# Substitutions in a minibinder against bacterial 2-oxoglutarate dehydrogenase E1

The binder covers a surface of bacterial 2-oxoglutarate dehydrogenase E1 made up of helix, neighbouring loops and a short stretch of strand. Exposed aromatic rings sit there among polar and charged side chains. The binder, 69 residues long, meets this surface with three helices and an N-terminal loop. However reasonable they look, the structures and binding effects described here are computed and have not been measured.

Target sequence: MKAISLWQPWASLIMTGAKKIETRGWPTKYRGPLVICAAKGGLSKGELIHQLCFWHFQGGLAPLVGLPLNLTGTSWPGVKAEHLPFGAALGTVDLVDCIPTDKLTLGQIGTDSPFGDFSLGRFGWILENVRPFDKPMPVVGRQGLFNFDVE

Starting binder: MPKFDQNLEEDFEQIIESLEKYLKKLKENGDSSEKIEFVEDLLEEQKRLYELVKEGKTFKEIDEEEEEQ

Here is the predicted structure of the unmutated complex.
């Protein structure tokens, strides 16, 4: 099964369903099941706490603390850095399309706007059907789109 | 992946203002003391980090200095 790795909190934002479009500098022809991995590294501790202060990140991560997803930027569930898994496969999604960012409409981007880089020359990987694992599976992440065996 | 080369000072100013407004609302509505204290601590931490960033420190440098305490 194919996999990609993301830094937190963006990996968990995919797994809550808040982030439905992954933006990359390169396209893919792959369609089908995709394992979402949270990188072991990424933002520094201070940087991560800072990013978690944005309202749309808090609302998007609300399911991590047992609260409903809120994409309106109107709630503060209190998600902390310790709620985020690192160095692990989190679950699967379906990669259903890959669209150049200059071909995505504002309506298609919608509530994904704060979670990606939609600059010209990039690509939106359209994700659907989030399937979280019961528990994160420890993994060694790789760059790009890589093969990963799921039990 | 999102952009990482945004104006950090502008981001801090936005976050601090938003937390201050939220904290004022929580106090006016009589929200739980636990929630109010959490937001107060977070706001104080963001203000402290902002002052260090304005002095030219990176997040990495700040994290390393805090581990020494």
């Amino acid at each position: 099964m194919k996999a990609i790795s993301l830094w937190q909190p963006w990996a968990s934002l995919i797994m809550t369903g808040a982030k439905k479009i992954e933006t990359r500098g390169w396209p893919t022809k792959y369609r089908g099941p995709l394992v979402i991995c949270a990188a072991k590294g990424g933002l520094s501790k201070g940087e991560l706490i800072h990013q978690l202060c944005f309202w749309h990140f808090q609302g998007g991560l609300a399911p991590l603390v047992g609260l409903p997803l809120n994409l309106t930027g109107t709630s503060w569930p209190g998600v902390k850095a310790e709620h985020l898994p690192f160095g692990a496969a989190l679950g699967t999604v379906d990669l259903v399309d890959c669209i150049p960012t200059d071909k995505l409409t504002l309506g298609q981007i919608g509530t994904d706007s704060p979670f990606g880089d939609f600059s010209l020359g990039r690509f939106g990987w359209i994700l659907e059907n989030v399937r979280p694992f019961d528990k994160p599976m420890p993994v060694v992440g790789r760059q790009g789109l890589f093969n990963f065996d799921v039990e | 992946m999102p952009k990482f080369d945004q104006n950090l000072e502008e981001d801090f100013e936005q976050i601090i203002e938003s937390l201050e407004k939220y904290l004022k609302k929580l106090k006016e509505n009589g929200d739980s003391s636990e929630k109010i204290e959490f937001v107060e601590d977070l706001l104080e931490e963001q203000k402290r980090l902002y002052e260090l960033v304005k002095e030219g420190k990176t997040f990495k440098e700040i994290d390393e200095e805090e581990e020494e305490q």

Each design is made from, and compared with, the best one so far, called the parent. Substitutions always refer to binder residues.

## Design 1: Y22F

Problem: Does Y22F leave predicted binding unchanged?

Solution: Yes, essentially, and the parent stays. Binder Y22, in helix 1, lies against target W55 and W76, and phenylalanine touches the same rings. The tyrosine hydroxyl therefore seems to add little. Elsewhere, the binder's M1 backbone gains a hydrogen bond to target R122 and its P2 reaches target G116, with no net benefit.

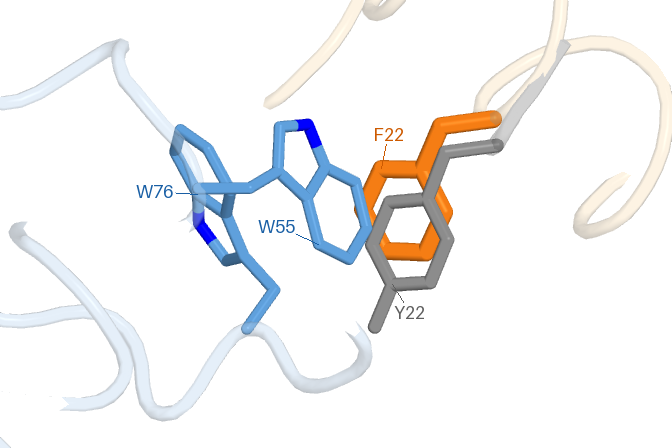
Y22F beside target W55 and W76, with the old side chain in gray, the new one in orange and target residues in blue. These views use one predicted model apiece and draw its polar contacts as dashes; the text counts only contacts that most of the models share.

## Design 2: K3I+Y22E+F59W

Problem: Determine whether K3I+Y22E+F59W retains, exceeds or falls short of the parent's predicted binding.

Solution: It roughly retains it, and nothing is carried forward. In the N-terminal loop, isoleucine gives up the lysine's contact with target D117 and hydrogen bond to S119. The binder's new E22 keeps target W76 but loses W55. In helix 3, tryptophan covers target G46, E47 and H50, as phenylalanine did. Binder L8 and E45 also pick up target H50 and I49, respectively. Gains and losses may be cancelling.

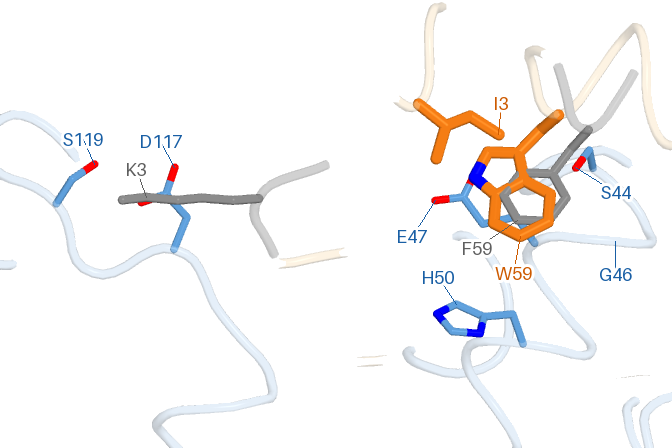
F59W and K3I with target S44, G46, E47, H50, D117 and S119.

## Design 3: F12L

Problem: Is the F12L version predicted to be a better binder than the parent?

Solution: No, it is predicted to be poorer, and it is dropped. Binder F12, in helix 1, rests against target H50. With leucine, the model cannot place the binder reliably. A flat aromatic face probably suits the histidine ring better than a smaller, branched side chain does.

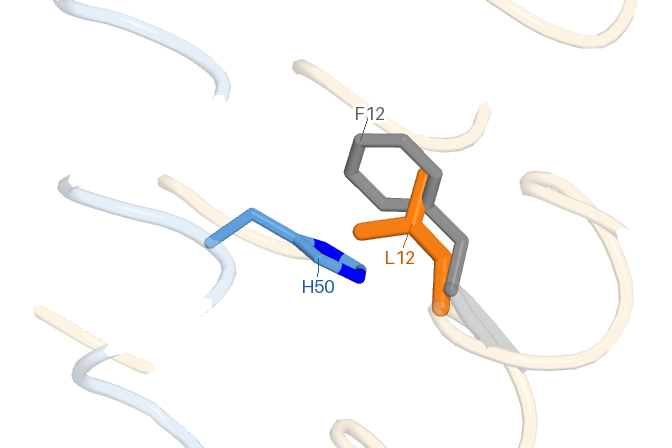
F12L near target H50.

## Design 4: K3H

Problem: True or false: K3H is predicted to bind less tightly than the parent.

Solution: False; predicted binding is roughly equal, so the parent stays. Histidine trades the lysine's contacts with target D117 and S119 for a hydrogen bond to target R122. This loop position apparently does not depend on a particular polar partner.

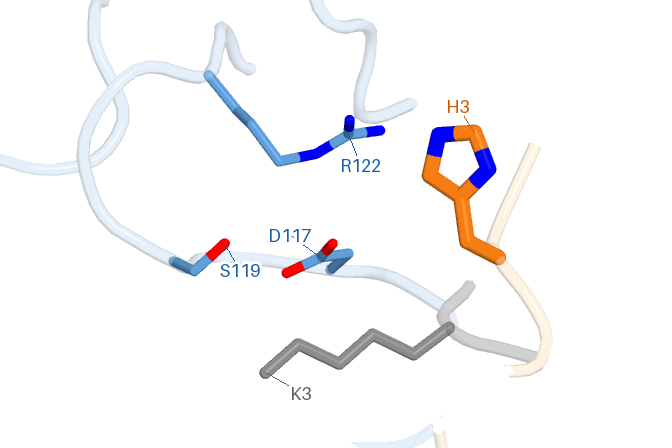
K3H with target D117, S119 and R122.

## Design 5: Q46M

Problem: Does Q46M leave predicted binding unchanged?

Solution: No, predicted binding goes down, and glutamine stays. Binder Q46, in helix 2, hydrogen-bonds to target H50 and leans against C53. The variant has no dependable docked arrangement. Methionine is similar in length but lacks the amide, which suggests that the hydrogen bond matters.

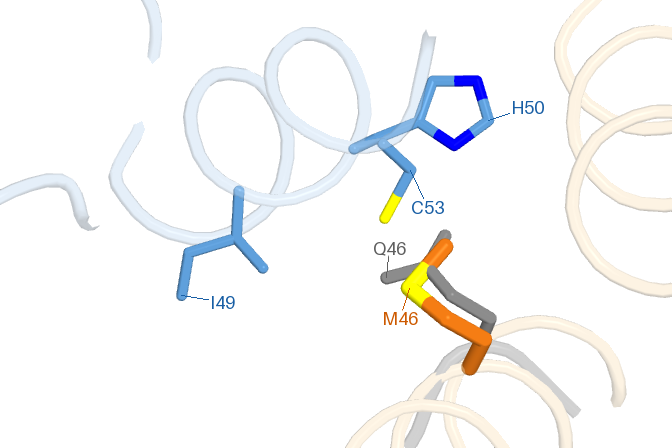
Q46M laid onto the parent's pose, near target I49, H50 and C53.

## Design 6: P2R

Problem: Determine whether P2R retains, exceeds or falls short of the parent's predicted binding.

Solution: It retains it, without displacing the parent. Binder P2, in the N-terminal loop, sits against target W10, whereas arginine only grazes target D117. Binder K3 also loses its hydrogen bond to target S119. These losses cost little, so this part of the loop appears tolerant.

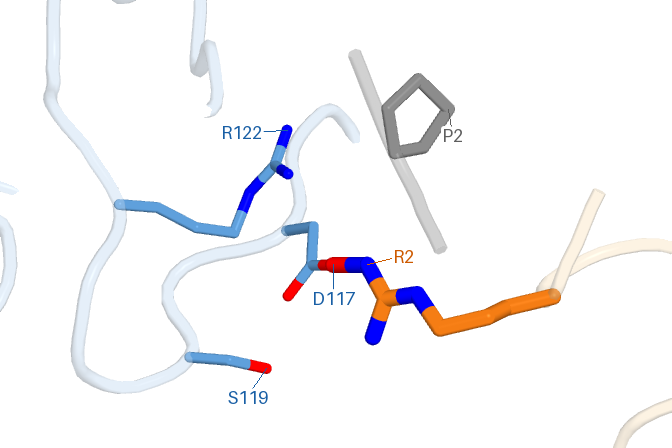
P2R with the parent laid onto the new pose, near target D117, S119 and R122.

## Design 7: Y22L

Problem: Would you expect Y22L to be a better binder than the parent?

Solution: Yes, it is the better binder in the prediction and becomes the parent. Leucine touches target W55 and W76, just as tyrosine and phenylalanine did. Meanwhile, binder K3 loses its hydrogen bond to target S119, and binder L42 leaves target W76. The contacts alone do not explain the gain, though a compact hydrophobic side chain may fit the tryptophans more comfortably than a ring.

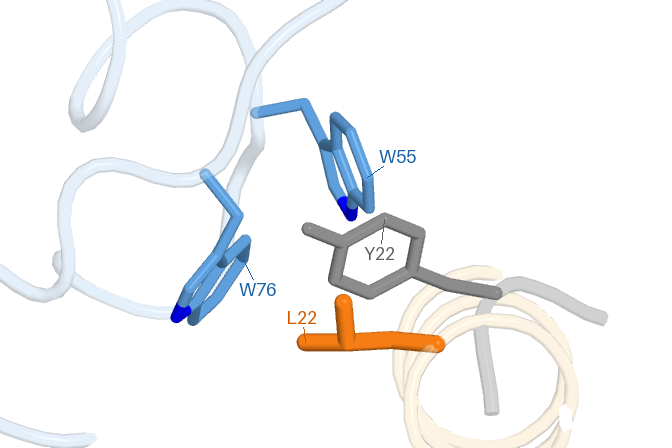
Y22L beside target W55 and W76.

## Design 8: K3Q+F12N+F38Y

Problem: True or false: K3Q+F12N+F38Y is predicted to bind less tightly than the parent.

Solution: True, far less tightly by the prediction, and all three are discarded. In the parent, binder K3 touches target D117, F12 touches H50, and F38, in helix 2, touches K80. The variant's placement is too uncertain to give new contacts. F12N is the likeliest cause, since losing that ring already hurt in design 3, but the effects cannot be separated here.

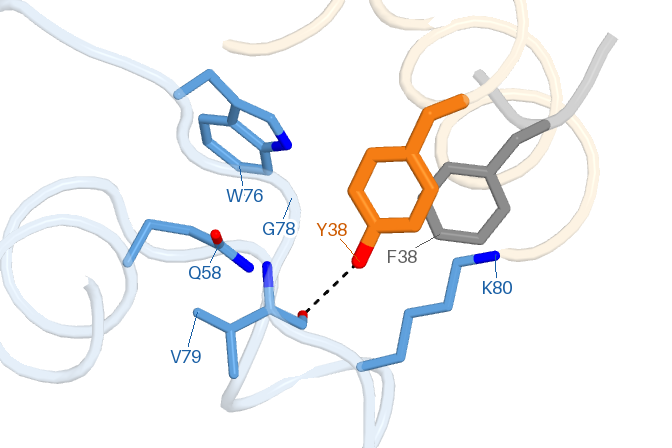
F38Y near target Q58, W76, G78, V79 and K80.

## Design 9: M1I+P2K+Q46E

Problem: Does M1I+P2K+Q46E leave predicted binding unchanged?

Solution: No, predicted binding falls, and the parent is kept. In the parent, binder M1 touches target W7 and pairs its backbone with target T23, while binder P2 touches target W10 and G116. Binder Q46 hydrogen-bonds to target H50. No trustworthy pose emerges for the variant. Exchanging a neutral amide for a charge at position 46 may be costly, although the loop substitutions could also contribute.

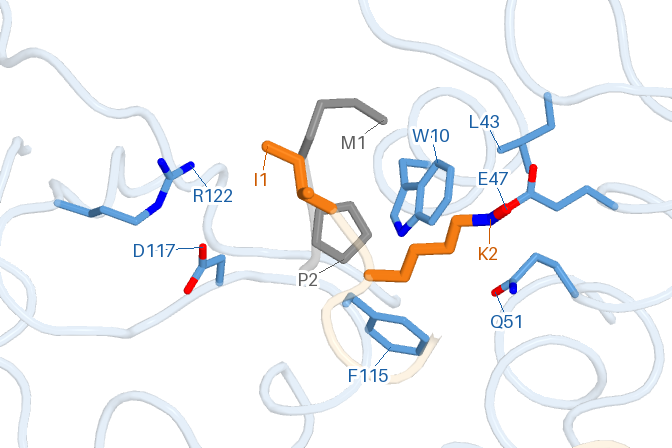
M1I and P2K with target W10, L43, E47, Q51, F115, D117 and R122.

## Design 10: L22E

Problem: Determine whether L22E retains, exceeds or falls short of the parent's predicted binding.

Solution: It falls short, so leucine stays. Glutamate keeps target W76 but loses W55, and binder M1 loses its backbone hydrogen bond to target T23. A carboxylate is probably a poor cover for these nonpolar rings. Glutamate passed unpenalized in design 2, but there it came with other substitutions and replaced the less favorable tyrosine.

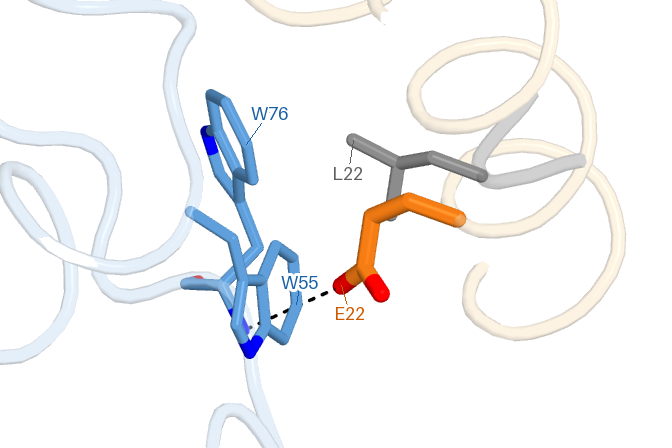
L22E beside target W55 and W76.

## Design 11: F12L

Problem: With leucine now at binder position 22, is the F12L version predicted to be a better binder than the parent?

Solution: No, it is predicted to be much poorer and is rejected. Once more, removing the ring that meets target H50 leaves the binder without a reliable placement. The improvement at position 22 evidently cannot make up for it.

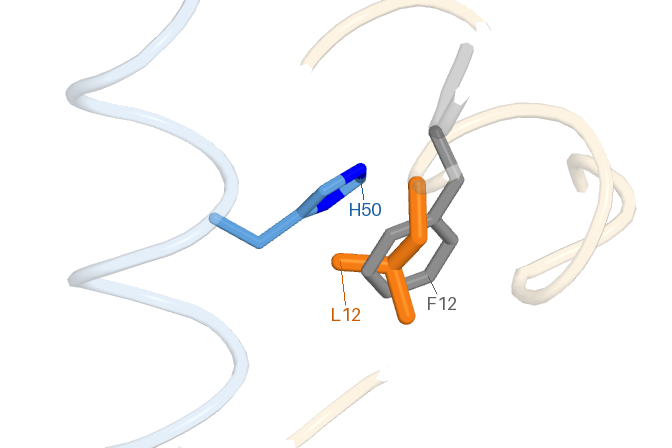
F12L near target H50.

## Design 12: Q46W

Problem: True or false: Q46W is predicted to bind less tightly than the parent.

Solution: True, and the predicted loss is large, so glutamine remains. The model finds no convincing pose once tryptophan replaces the amide beside target H50 and C53. Its bulk may crowd the site. Like methionine, it is also unlikely to reproduce the glutamine's hydrogen bond.

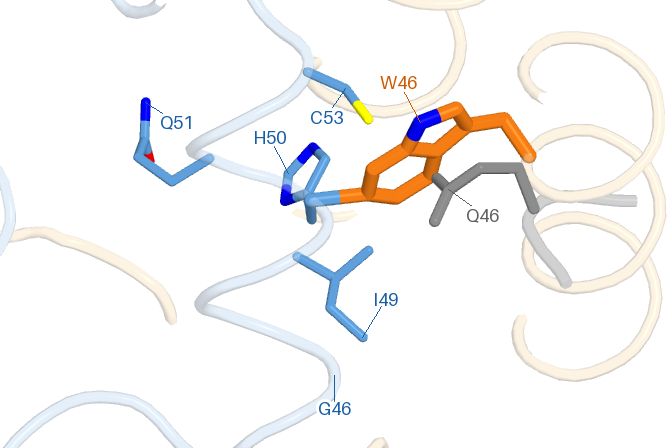
Q46W near target G46, I49, H50, Q51 and C53.

## Design 13: L19V

Problem: Does L19V leave predicted binding unchanged?

Solution: No, predicted binding drops sharply, and the substitution is discarded. Binder L19, in helix 1, reaches target W76, whereas the valine variant cannot be docked with confidence. Valine is shorter and less favorable in a helix, so it may miss the tryptophan or unsettle the binder's own packing.

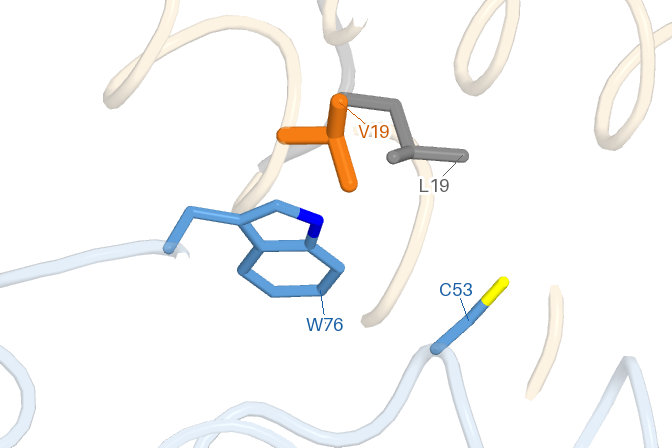
L19V near target C53 and W76.

## Design 14: I15V+S18G+F38Y

Problem: Determine whether I15V+S18G+F38Y retains, exceeds or falls short of the parent's predicted binding.

Solution: It exceeds it, and all three substitutions enter the new parent. In helix 1, valine keeps the isoleucine's contacts with target H50, C53 and F54. Serine only brushed target W55, and glycine makes no persistent contact in this model. In helix 2, tyrosine meets target K80, as phenylalanine did. Smaller side chains might let helix 1 settle more closely, but the contacts show no clear cause, and no single substitution can take the credit.

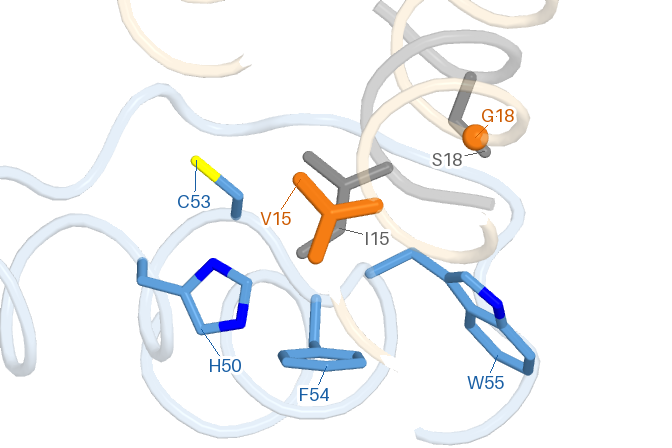
I15V and S18G with target H50, C53, F54 and W55.

## Design 15: F59W

Problem: Is the F59W version predicted to be a better binder than the parent?

Solution: Yes, it comes out ahead and becomes the parent. Both rings lie across target G46, E47 and H50. Glycine has no side chain, so the target helix plausibly offers room for the broader indole to cover more surface. In design 2, the accompanying substitutions or the different parent may have hidden this benefit.

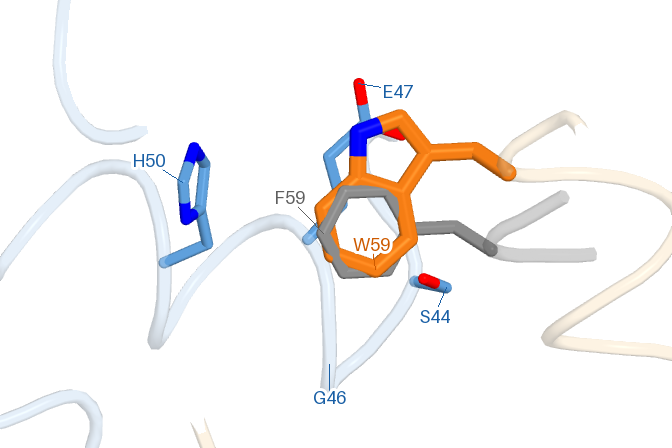
F59W with target S44, G46, E47 and H50.

## Design 16: L8A+F12W+L19F

Problem: True or false: L8A+F12W+L19F is predicted to bind less tightly than the parent.

Solution: True, by a wide predicted margin, so the parent stands. All three lie in helix 1. Alanine gives up the leucine's faint contact with target H50, tryptophan still meets H50, and phenylalanine abandons target W76 for C53 and F57.

The whole binder shifts. Its Q14, V15 and L22 lose target F54, H50 and W55, respectively. Binder L22 and Y38 gain target T74 and P77, and the binder's D63 hydrogen-bonds to the backbone of target K45, but these do not compensate. The larger rings may push the helix out of place, though no substitution is isolated.

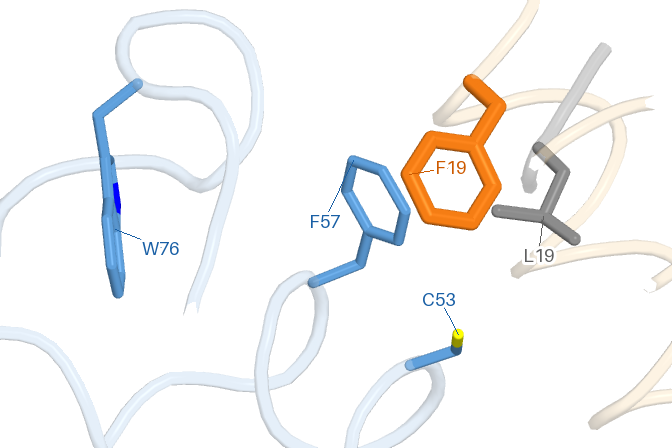
L19F with target C53, F57 and W76.

## What the predictions favor

The best design overall is design 15, which carries I15V+S18G+Y22L+F38Y+F59W. Its modelled interface is confident, and its predicted binding is far better than the starting binder's.

Final binder: MPKFDQNLEEDFEQVIEGLEKLLKKLKENGDSSEKIEYVEDLLEEQKRLYELVKEGKTWKEIDEEEEEQ

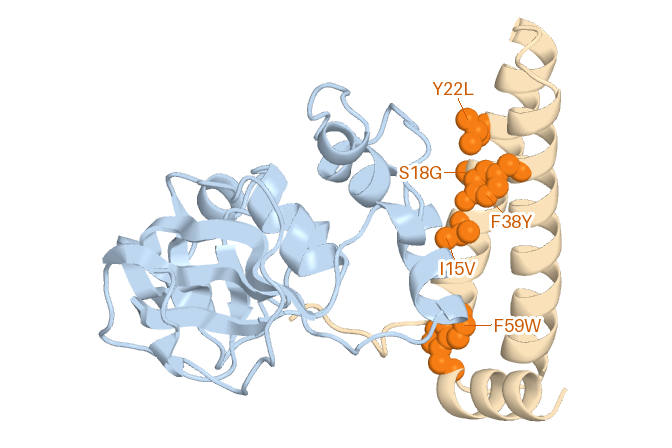
The final complex, with the target in pale blue, the binder in pale orange and the side chains that differ from the start as orange spheres.

Around target H50 and C53, the predictions favor phenylalanine at binder position 12, a hydrogen-bonding glutamine at 46 and the broad ring of tryptophan at 59. Against target W55 and W76, they favor leucine at 22, with another leucine at 19 reaching W76.

Binder V15, G18 and Y38 are supported only as a group. In the final model, V15 touches target H50, C53 and F54, the G18 backbone hydrogen-bonds to target W55, and Y38 meets target K80. Binder M1 and F4 lie against target W7 throughout the starting and final models, but neither is tested alone. Binder positions 2 and 3 tolerate the single substitutions tried.

The predictions argue against removing the ring at binder position 12, replacing the amide at 46, shortening the side chain at 19 or swapping leucine 22 for an acid. Enlarging 12 and 19 together is also suspect. This surface appears to want closely fitted hydrophobic side chains, with a well-placed hydrogen bond to target H50.